How does a binder grip a helical surface that is mostly polar? This site on the flagellar protein FliT, from a Gammaproteobacteria bacterium, offered a few hydrophobic side chains among amides and charges of both signs. Such polar groups are already well served by water, so a binder must replace that water with well-placed partners.

The target sequence was: MAVISPQFHAQNILGLSHEMYAQAEQGNWAIFSELEAKRQKIITLLFAYPHIEVVLEELASTLSQVMAIDNKSMMLGEKEKQRLVGEMAGLKLHRQVAQVYQFVSMN

The binder was a nanobody, numbered here sequentially along its chain, and it began as: QVQLVESGGALVQPGGSLRLSCAASGFTSRIEWMRWYRQAPGKEREWVAGMNGGSGSTSYEDSVKGRFTISRDDARNTVYLQMNSLKPEDTAVYYCNVDSEEEYWGQGTQVTVSS

Here is the predicted structure of the unmutated complex.
Amino acid sequence: MAVISPQFHAQNILGLSHEMYAQAEQGNWAIFSELEAKRQKIITLLFAYPHIEVVLEELASTLSQVMAIDNKSMMLGEKEKQRLVGEMAGLKLHRQVAQVYQFVSMN
Amino acid sequence: QVQLVESGGALVQPGGSLRLSCAASGFTSRIEWMRWYRQAPGKEREWVAGMNGGSGSTSYEDSVKGRFTISRDDARNTVYLQMNSLKPEDTAVYYCNVDSEEEYWGQGTQVTVSS
């Protein structure tokens, strides 16, 4: 059985992160979630590597790129969540609220 | 039996172009993702580009954006990497990677960009 290096795991994580962002841009959130699950498995393998701290300096540039891409994906996800919340609020019969629900109210 | 066979690697001058091919055969399940990786001398294998098998959406590593294009020919089950404006740092063995029910790798094809 070949042992995959932490550096190669980091490259796979980077590739999946770029692919996830491309899906988020297209609104393909089901495919995004599939990629996220695959990426999580590889993240788990990476951080199970014995003495990962010894190689963290080598991985830093790659992991920083992953985090930057992830931030962009999360921003798109938050925008999509806000859009859906706005649509749901607009579609509900707007009950007069004697009690204040500051956010999405599901009755 | 599943096989991935890369071809098209060559020696080229800086600024030149190449098209790599990855012929896929023996797949019984849908190809979900098609990717290119590369491995430069003394370095680990690095992701270069990916394409979704369903939607055709593409993504690229930052240093190749605008220069490289991943594409496919559905009728021939072949994945391409069009590489333009090649630089010495693009010198590497290029590997095809396909994700279906399992992950598959080709044998690699050598690209050399002489300075």
């Amino acid at each position: 059985m070949a042992v995959i290096s932490p550096q190669f795991h980091a490259q796979n994580i980077l590739g999946l992160s770029h692919e996830m962002y491309a899906q988020a841009e297209q609104g393909n959130w089901a495919i995004f979630s599939e990629l996220e699950a695959k990426r999580q498995k590889i993240i788990t393998l990476l951080f199970a590597y014995p003495h990962i701290e010894v190689v963290l300096e080598e991985l830093a540039s790659t992991l920083s790129q992953v985090m930057a891409i992830d931030n962009k994906s999360m921003m798109l996800g938050e925008k999509e969540k806000q859009r859906l919340v706005g649509e749901m609020a607009g579609l509900k019969l707007h009950r007069q609220v004697a009690q204040v629900y500051q956010f999405v109210s599901m009755n | 039996q599943v096989q991935l066979v890369e071809s098209g690697g060559a020696l080229v001058q800086p600024g030149g172009s190449l098209r790599l091919s990855c012929a896929a055969s023996g797949f019984t399940s849908r190809i979900e993702w098609m990717r290119w990786y590369r491995q430069a001398p003394g370095k680990e294998r690095e992701w270069v580009a990916g394409m979704n098998g369903g939607s055709g959406s593409t993504s690229y590593e930052d240093s190749v954006k605008g220069r490289f294009t991943i594409s496919r020919d559905d009728a021939r089950n072949t994945v391409y990497l069009q590489m333009n404006s090649l630089k010495p740092e693009d010198t590497a063995v290029y590997y095809c990677n396909v994700d279906s029910e399992e992950e598959y790798w080709g044998q690699g094809t050598q690209v050399t960009v002489s300075s």

Every structure and binding outcome here was predicted by computer, and none was measured.

In the starting model, the binder's framework residues Y37, R45 and W105 gathered around target F8, while its W47 lay against target G15 and H18. The loops supplied salt bridges, from binder R35 to target E19 and from binder E32 and D99 to target K38. Each mutant was compared with its parent, the best design up to that point.

## W33Y

With W33Y, in CDR1, computed binding went down sharply. The tryptophan had rested against target E19, Q23 and L35, whereas the tyrosine mutant could not be placed with confidence. The smaller ring may have fitted that patch less well.

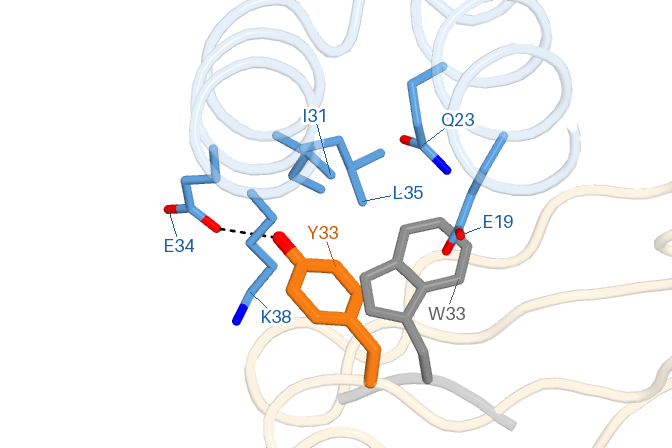
W33Y is shown near target E19, Q23 and L35, with the old side chain gray, the new one orange and target residues blue. Throughout, dashed lines are the polar contacts of just the one model drawn; some don't hold up in repeat predictions, and the text doesn't count them.

## S55T

S55T, in CDR2, sent computed binding up. Serine had grazed target Q23 and Q26, and threonine extended that light contact to N28 and I31. Its extra methyl group probably covered a little more surface while the hydroxyl was retained. This mutant became the parent.

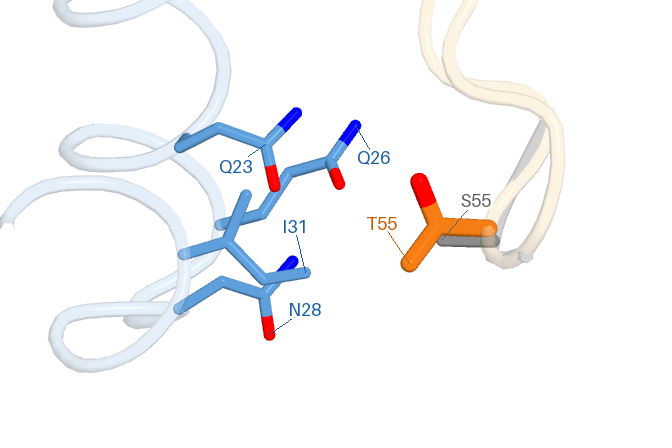
S55T is shown beside target Q23, Q26, N28 and I31.

## W33F

Computed binding fell steeply with W33F. In this parent the tryptophan lay on target E19 and L35, and with phenylalanine no reliable pose emerged. An aromatic ring alone was apparently no substitute for the indole.

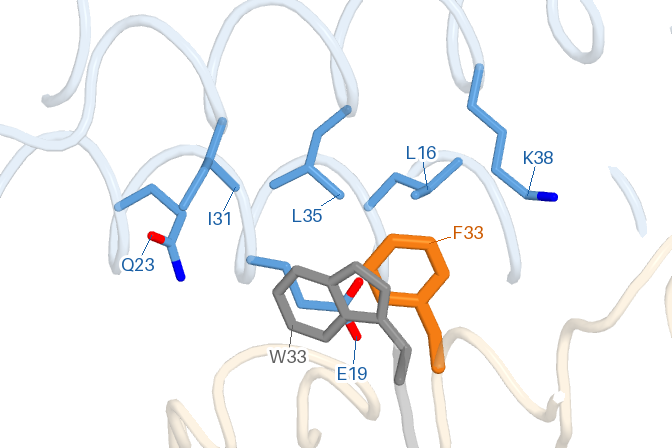
W33F appears with target E19, Q23 and L35.

## R35N+T55Y+S57F

The combination R35N+T55Y+S57F took computed binding far down. It removed the binder arginine that paired with target E19 and the serine that hydrogen-bonded to target Q23, and put two large rings into CDR2. The resulting complex was uncertain, and the blame could not be divided.

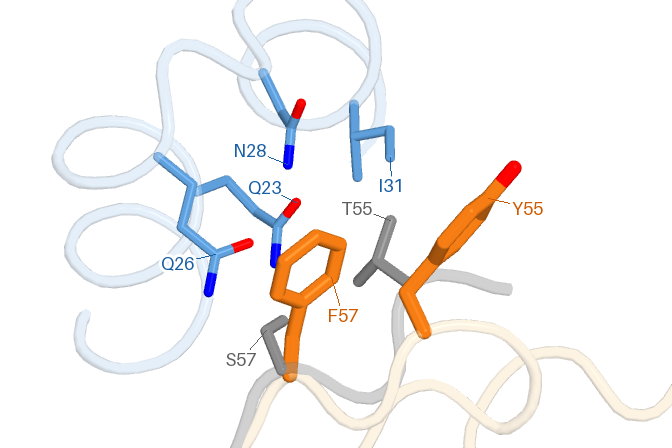
T55Y and S57F are laid onto the parent's pose near target Q23, Q26, N28 and I31.

## D99E

With D99E, in CDR3, computed binding went up. Both acids formed a salt bridge with target K38, but glutamate is longer by one methylene and may have reached the lysine more comfortably. Elsewhere, binder Y60 gained a backbone hydrogen bond to target H18. E99 was carried forward alongside T55.

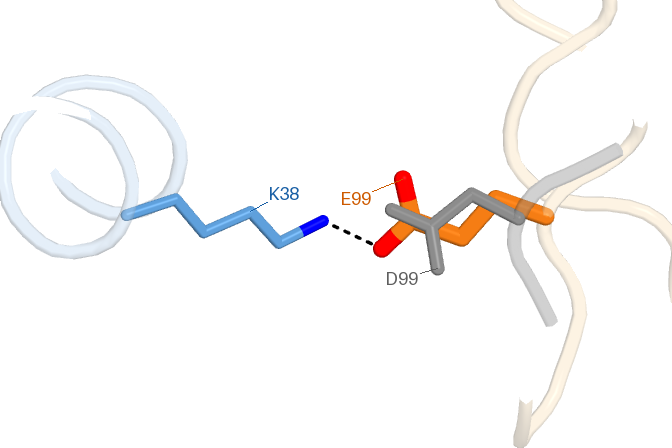
D99E is shown with target K38.

## R35K+S57R+E99Y

R35K+S57R+E99Y brought a large drop in computed binding. The nanobody adopted a different pose, in which its K35 hydrogen-bonded to target Q11 instead of pairing with E19. Binder position 57 traded its bond to target Q23 for packing against E19. Binder Y99 lay on target F8 and Q11 and bonded to the F8 backbone. These new contacts seemed a poor exchange for the original salt bridges.

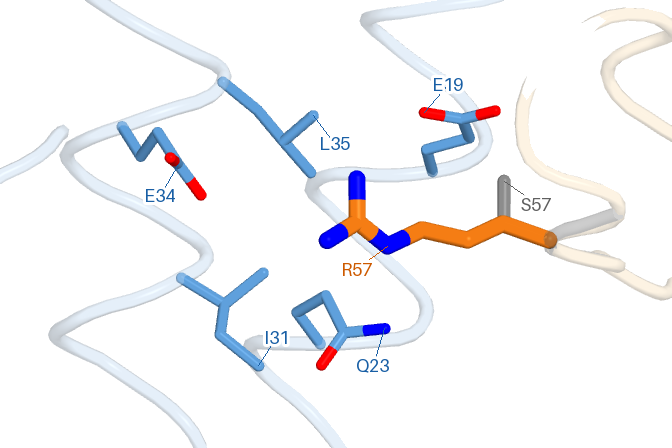
S57R is shown near target E19, Q23 and L35, with the parent laid onto the new pose.

## R35K

On its own, R35K also drove computed binding far down. Arginine had both packed against target E19 and formed a salt bridge with it, while the lysine mutant found no dependable placement. Because the charge was preserved, the result suggested a need for the flat guanidinium group, which can donate several hydrogen bonds.

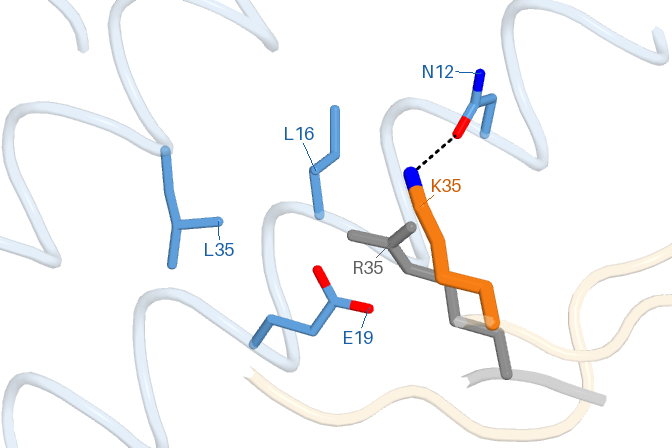
R35K appears among target N12, L16, E19 and L35.

## S59I

Computed binding went down a long way with S59I, in CDR2. The small serine had sat against target H18 and E19. A branched, hydrophobic isoleucine may have suited that polar spot poorly, though the mutant's pose was too uncertain to show it.

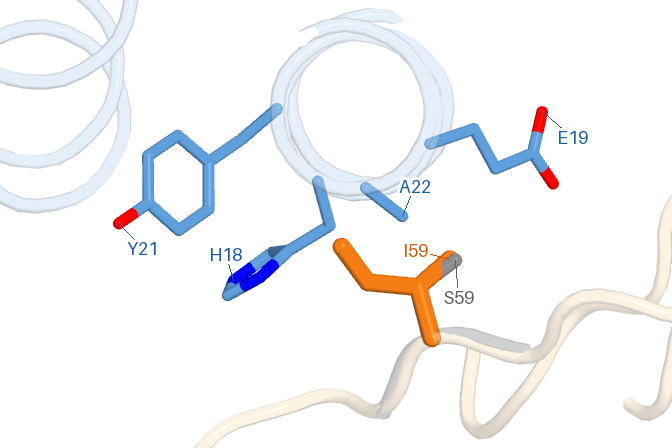
S59I is laid onto the parent's pose beside target H18, E19 and A22.

## R35K+G50T+S59Y

For R35K+G50T+S59Y, computed binding dropped heavily. All three binder positions had touched target E19, the glycine only faintly, and the mutant had no convincing pose. R35K had been very costly alone, so little could be learned about its companions.

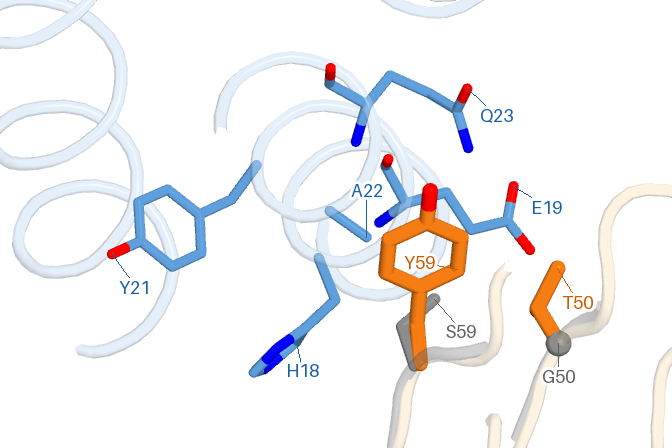
S59Y and G50T are laid onto the parent's pose near target H18, E19 and A22.

## T55R

T55R lowered computed binding. Threonine had brushed target Q23, Q26, N28 and I31, whereas arginine settled against N28 alone. A long, charged side chain perhaps gained too little on this neutral patch to repay its lost freedom.

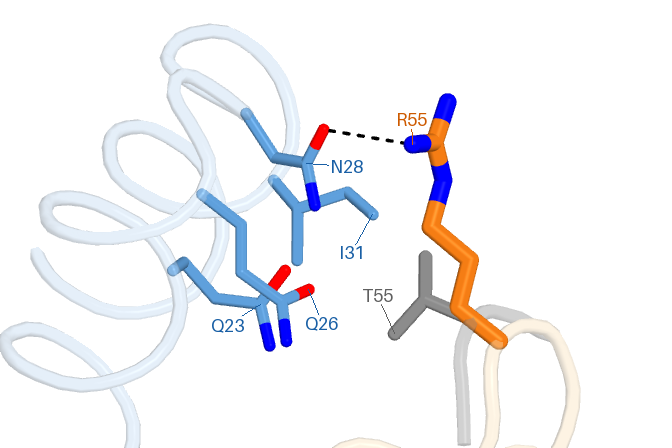
T55R is shown with target Q23, Q26, N28 and I31.

## W33F with E99 present

When W33F was repeated in the parent carrying E99, computed binding again went far down. Phenylalanine kept the contact with target L35 but gave up E19 and Q23, suggesting that it served only the hydrophobic part of the patch. Binder S57 gained a hydrogen bond to target Q26, while binder Y60 lost its backbone bond to target H18.

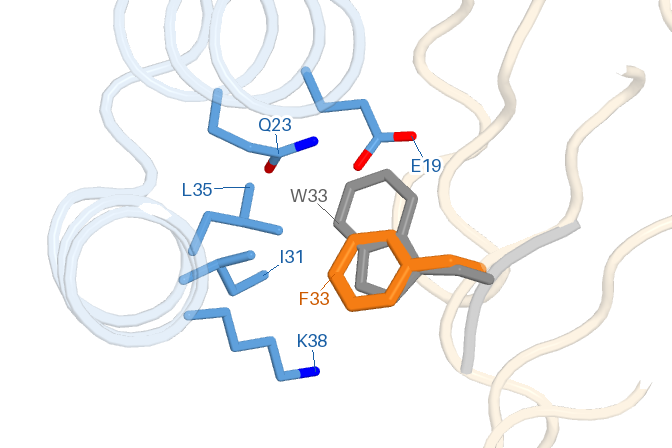
W33F is shown among target E19, Q23, I31 and L35.

## S59P

S59P cut computed binding severely. Proline kept serine's packing against target H18 and E19 and added A22, but the hydrogen bonds from binder S57 to target Q23 and binder Y60 to target H18 disappeared. Its ring restricts the backbone and may have pulled those neighbours out of line.

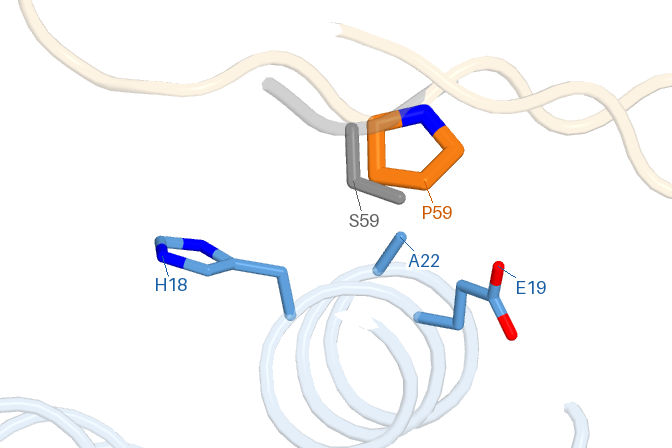
S59P appears beside target H18, E19 and A22.

## G50P+T58D+S59T

Computed binding sank far below the parent's with G50P+T58D+S59T. Binder G50 and T58 had only skimmed target E19 and A22, respectively, while binder S59 lay against target H18 and E19. No trustworthy pose remained to show which mutation mattered.

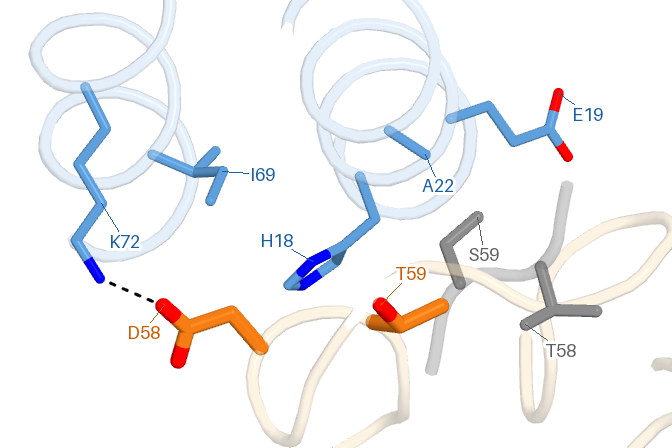
S59T and T58D are shown with target H18, E19 and A22.

## W33Y with T55 and E99 present

In this parent, W33Y moved computed binding down, though less drastically than in the starting design. Like phenylalanine, tyrosine held on to target L35 and lost E19 and Q23. A new hydrogen bond from binder T55 to target Q23 may have softened the loss.

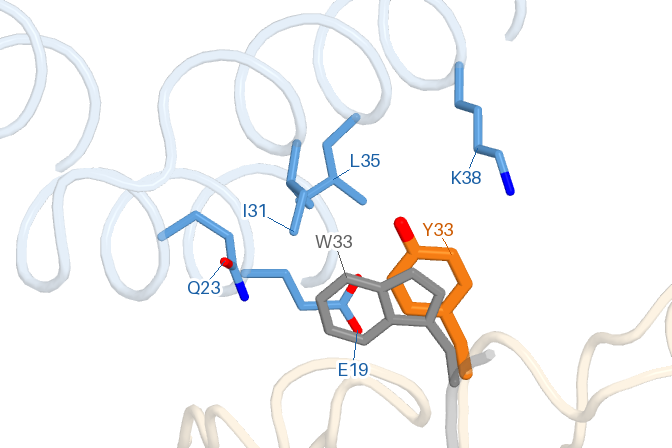
W33Y is shown among target E19, Q23, I31 and L35.

## W33L+R35V+G50L

With W33L+R35V+G50L, computed binding went down steeply. Three binder residues that had touched target E19 became aliphatic, and the model could not settle on a complex. Surrounding a carboxylate with hydrocarbon while removing its charged partner was a plausible cause.

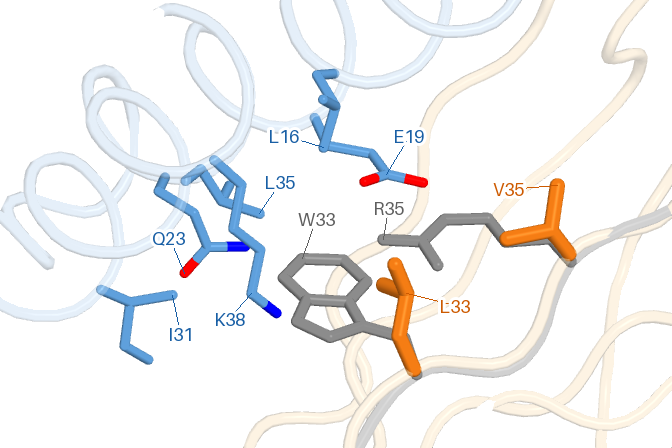
W33L and R35V are laid onto the parent's pose near target E19, Q23 and L35.

## W33S+T55N+S57T

With W33S+T55N+S57T, computed binding went up. Binder S33 gave up the tryptophan's packing and only grazed target E19. In CDR2, however, N55 replaced light contacts with a hydrogen bond to target Q23, formerly the partner of binder S57. The new T57 bonded to target Q26 and packed against A22, Q23 and Q26.

Binder E32 also regained a salt bridge to target K38, while binder R35 stopped packing against target E19 but kept its salt bridge. A better match between CDR2 and the target's glutamines may have outweighed the missing indole, although no single mutation could be credited. All three entered the parent.

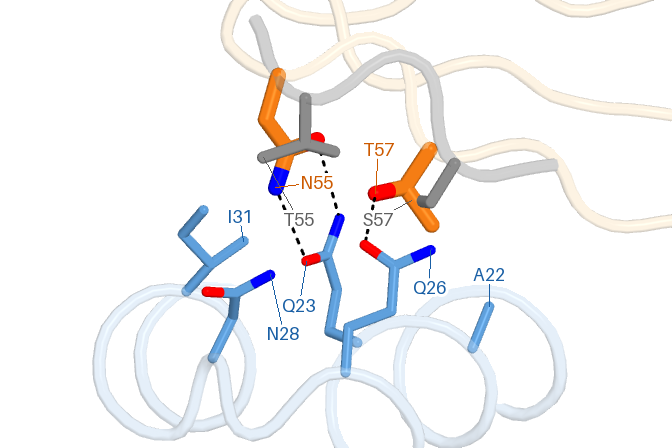
S57T and T55N are shown with target A22, Q23, Q26 and N28.

## N55R+T57S+E99W

N55R+T57S+E99W pushed computed binding far down. Binder R55 found no lasting partner, S57 hydrogen-bonded to target Q23 and N28 without threonine's packing, and binder W99 lay against target K38, K41 and I42 in place of the salt bridge. The pose shifted, so that the framework gained contacts with target Q11 and E19, but binder Y37 left target F8 and binder E44 left target S5 and Q7. Loop mutations had thus rearranged the framework's grip as well.

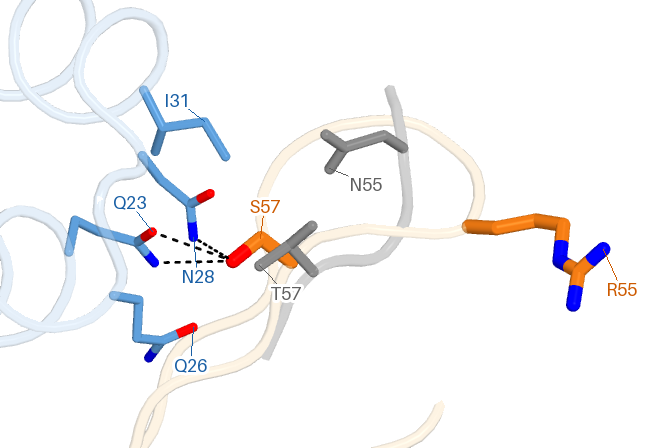
T57S and N55R are shown near target Q23, Q26 and N28, with the parent laid onto the new pose.

## R35N

A large fall in computed binding followed R35N. Short, neutral asparagine could not replace the salt bridge to target E19, and no pose was predicted with confidence. Together with the lysine result, this pointed to a need for both arginine's charge and its shape.

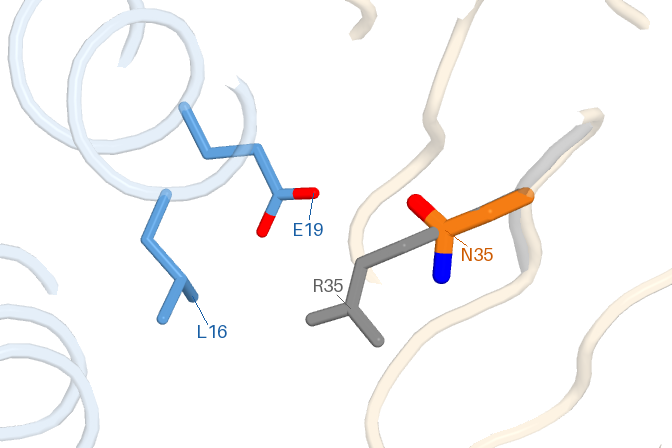
R35N is laid onto the parent's pose beside target L16 and E19.

## S33K+T57M+E99W

Computed binding went down markedly with S33K+T57M+E99W. The binder lost the hydroxyl at 57, a position that had bonded to target Q26, and the acid at 99 that had paired with target K38. Lysine at 33 might have reached target E19, but the complex was too uncertain to tell.

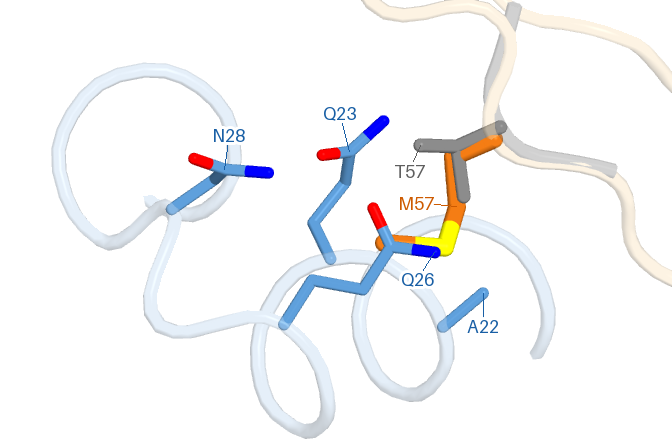
T57M is laid onto the parent's pose near target A22, Q23, Q26 and N28.

## What the predictions favored

The best design carried W33S+T55N+S57T+D99E, with position 55 having passed through threonine. Its computed binding was far above that of the start, and its interface was modelled with confidence.

Its sequence was: QVQLVESGGALVQPGGSLRLSCAASGFTSRIESMRWYRQAPGKEREWVAGMNGGNGTTSYEDSVKGRFTISRDDARNTVYLQMNSLKPEDTAVYYCNVESEEEYWGQGTQVTVSS

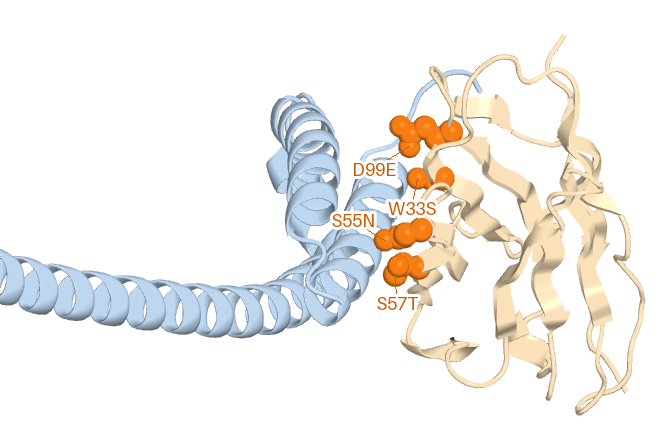
The whole final complex is shown with the target pale blue, the binder pale orange and the side chains that differ from the start as orange spheres.

The favored pose rested on framework contacts that were never tested by mutation: binder Y37, R45 and W105 around target F8, and binder W47 against target G15 and H18. Beside these, the predictions favored arginine at binder position 35 for target E19, and acids at 32 and 99 for target K38, with glutamate preferred over aspartate at 99. In CDR2 they favored compact, neutral, polar side chains: asparagine at 55 and threonine at 57 for target Q23 and Q26, and serine at 59 against target H18 and E19.

The binder changes to avoid, by these predictions, were lysine or asparagine at 35, arginine at 55, and isoleucine or proline at 59. At 33, smaller aromatic rings were poor replacements for tryptophan, and serine was supported only in company with the mutations at 55 and 57. Across this polar site, the models preferred well-matched salt bridges and hydrogen bonds to added bulk.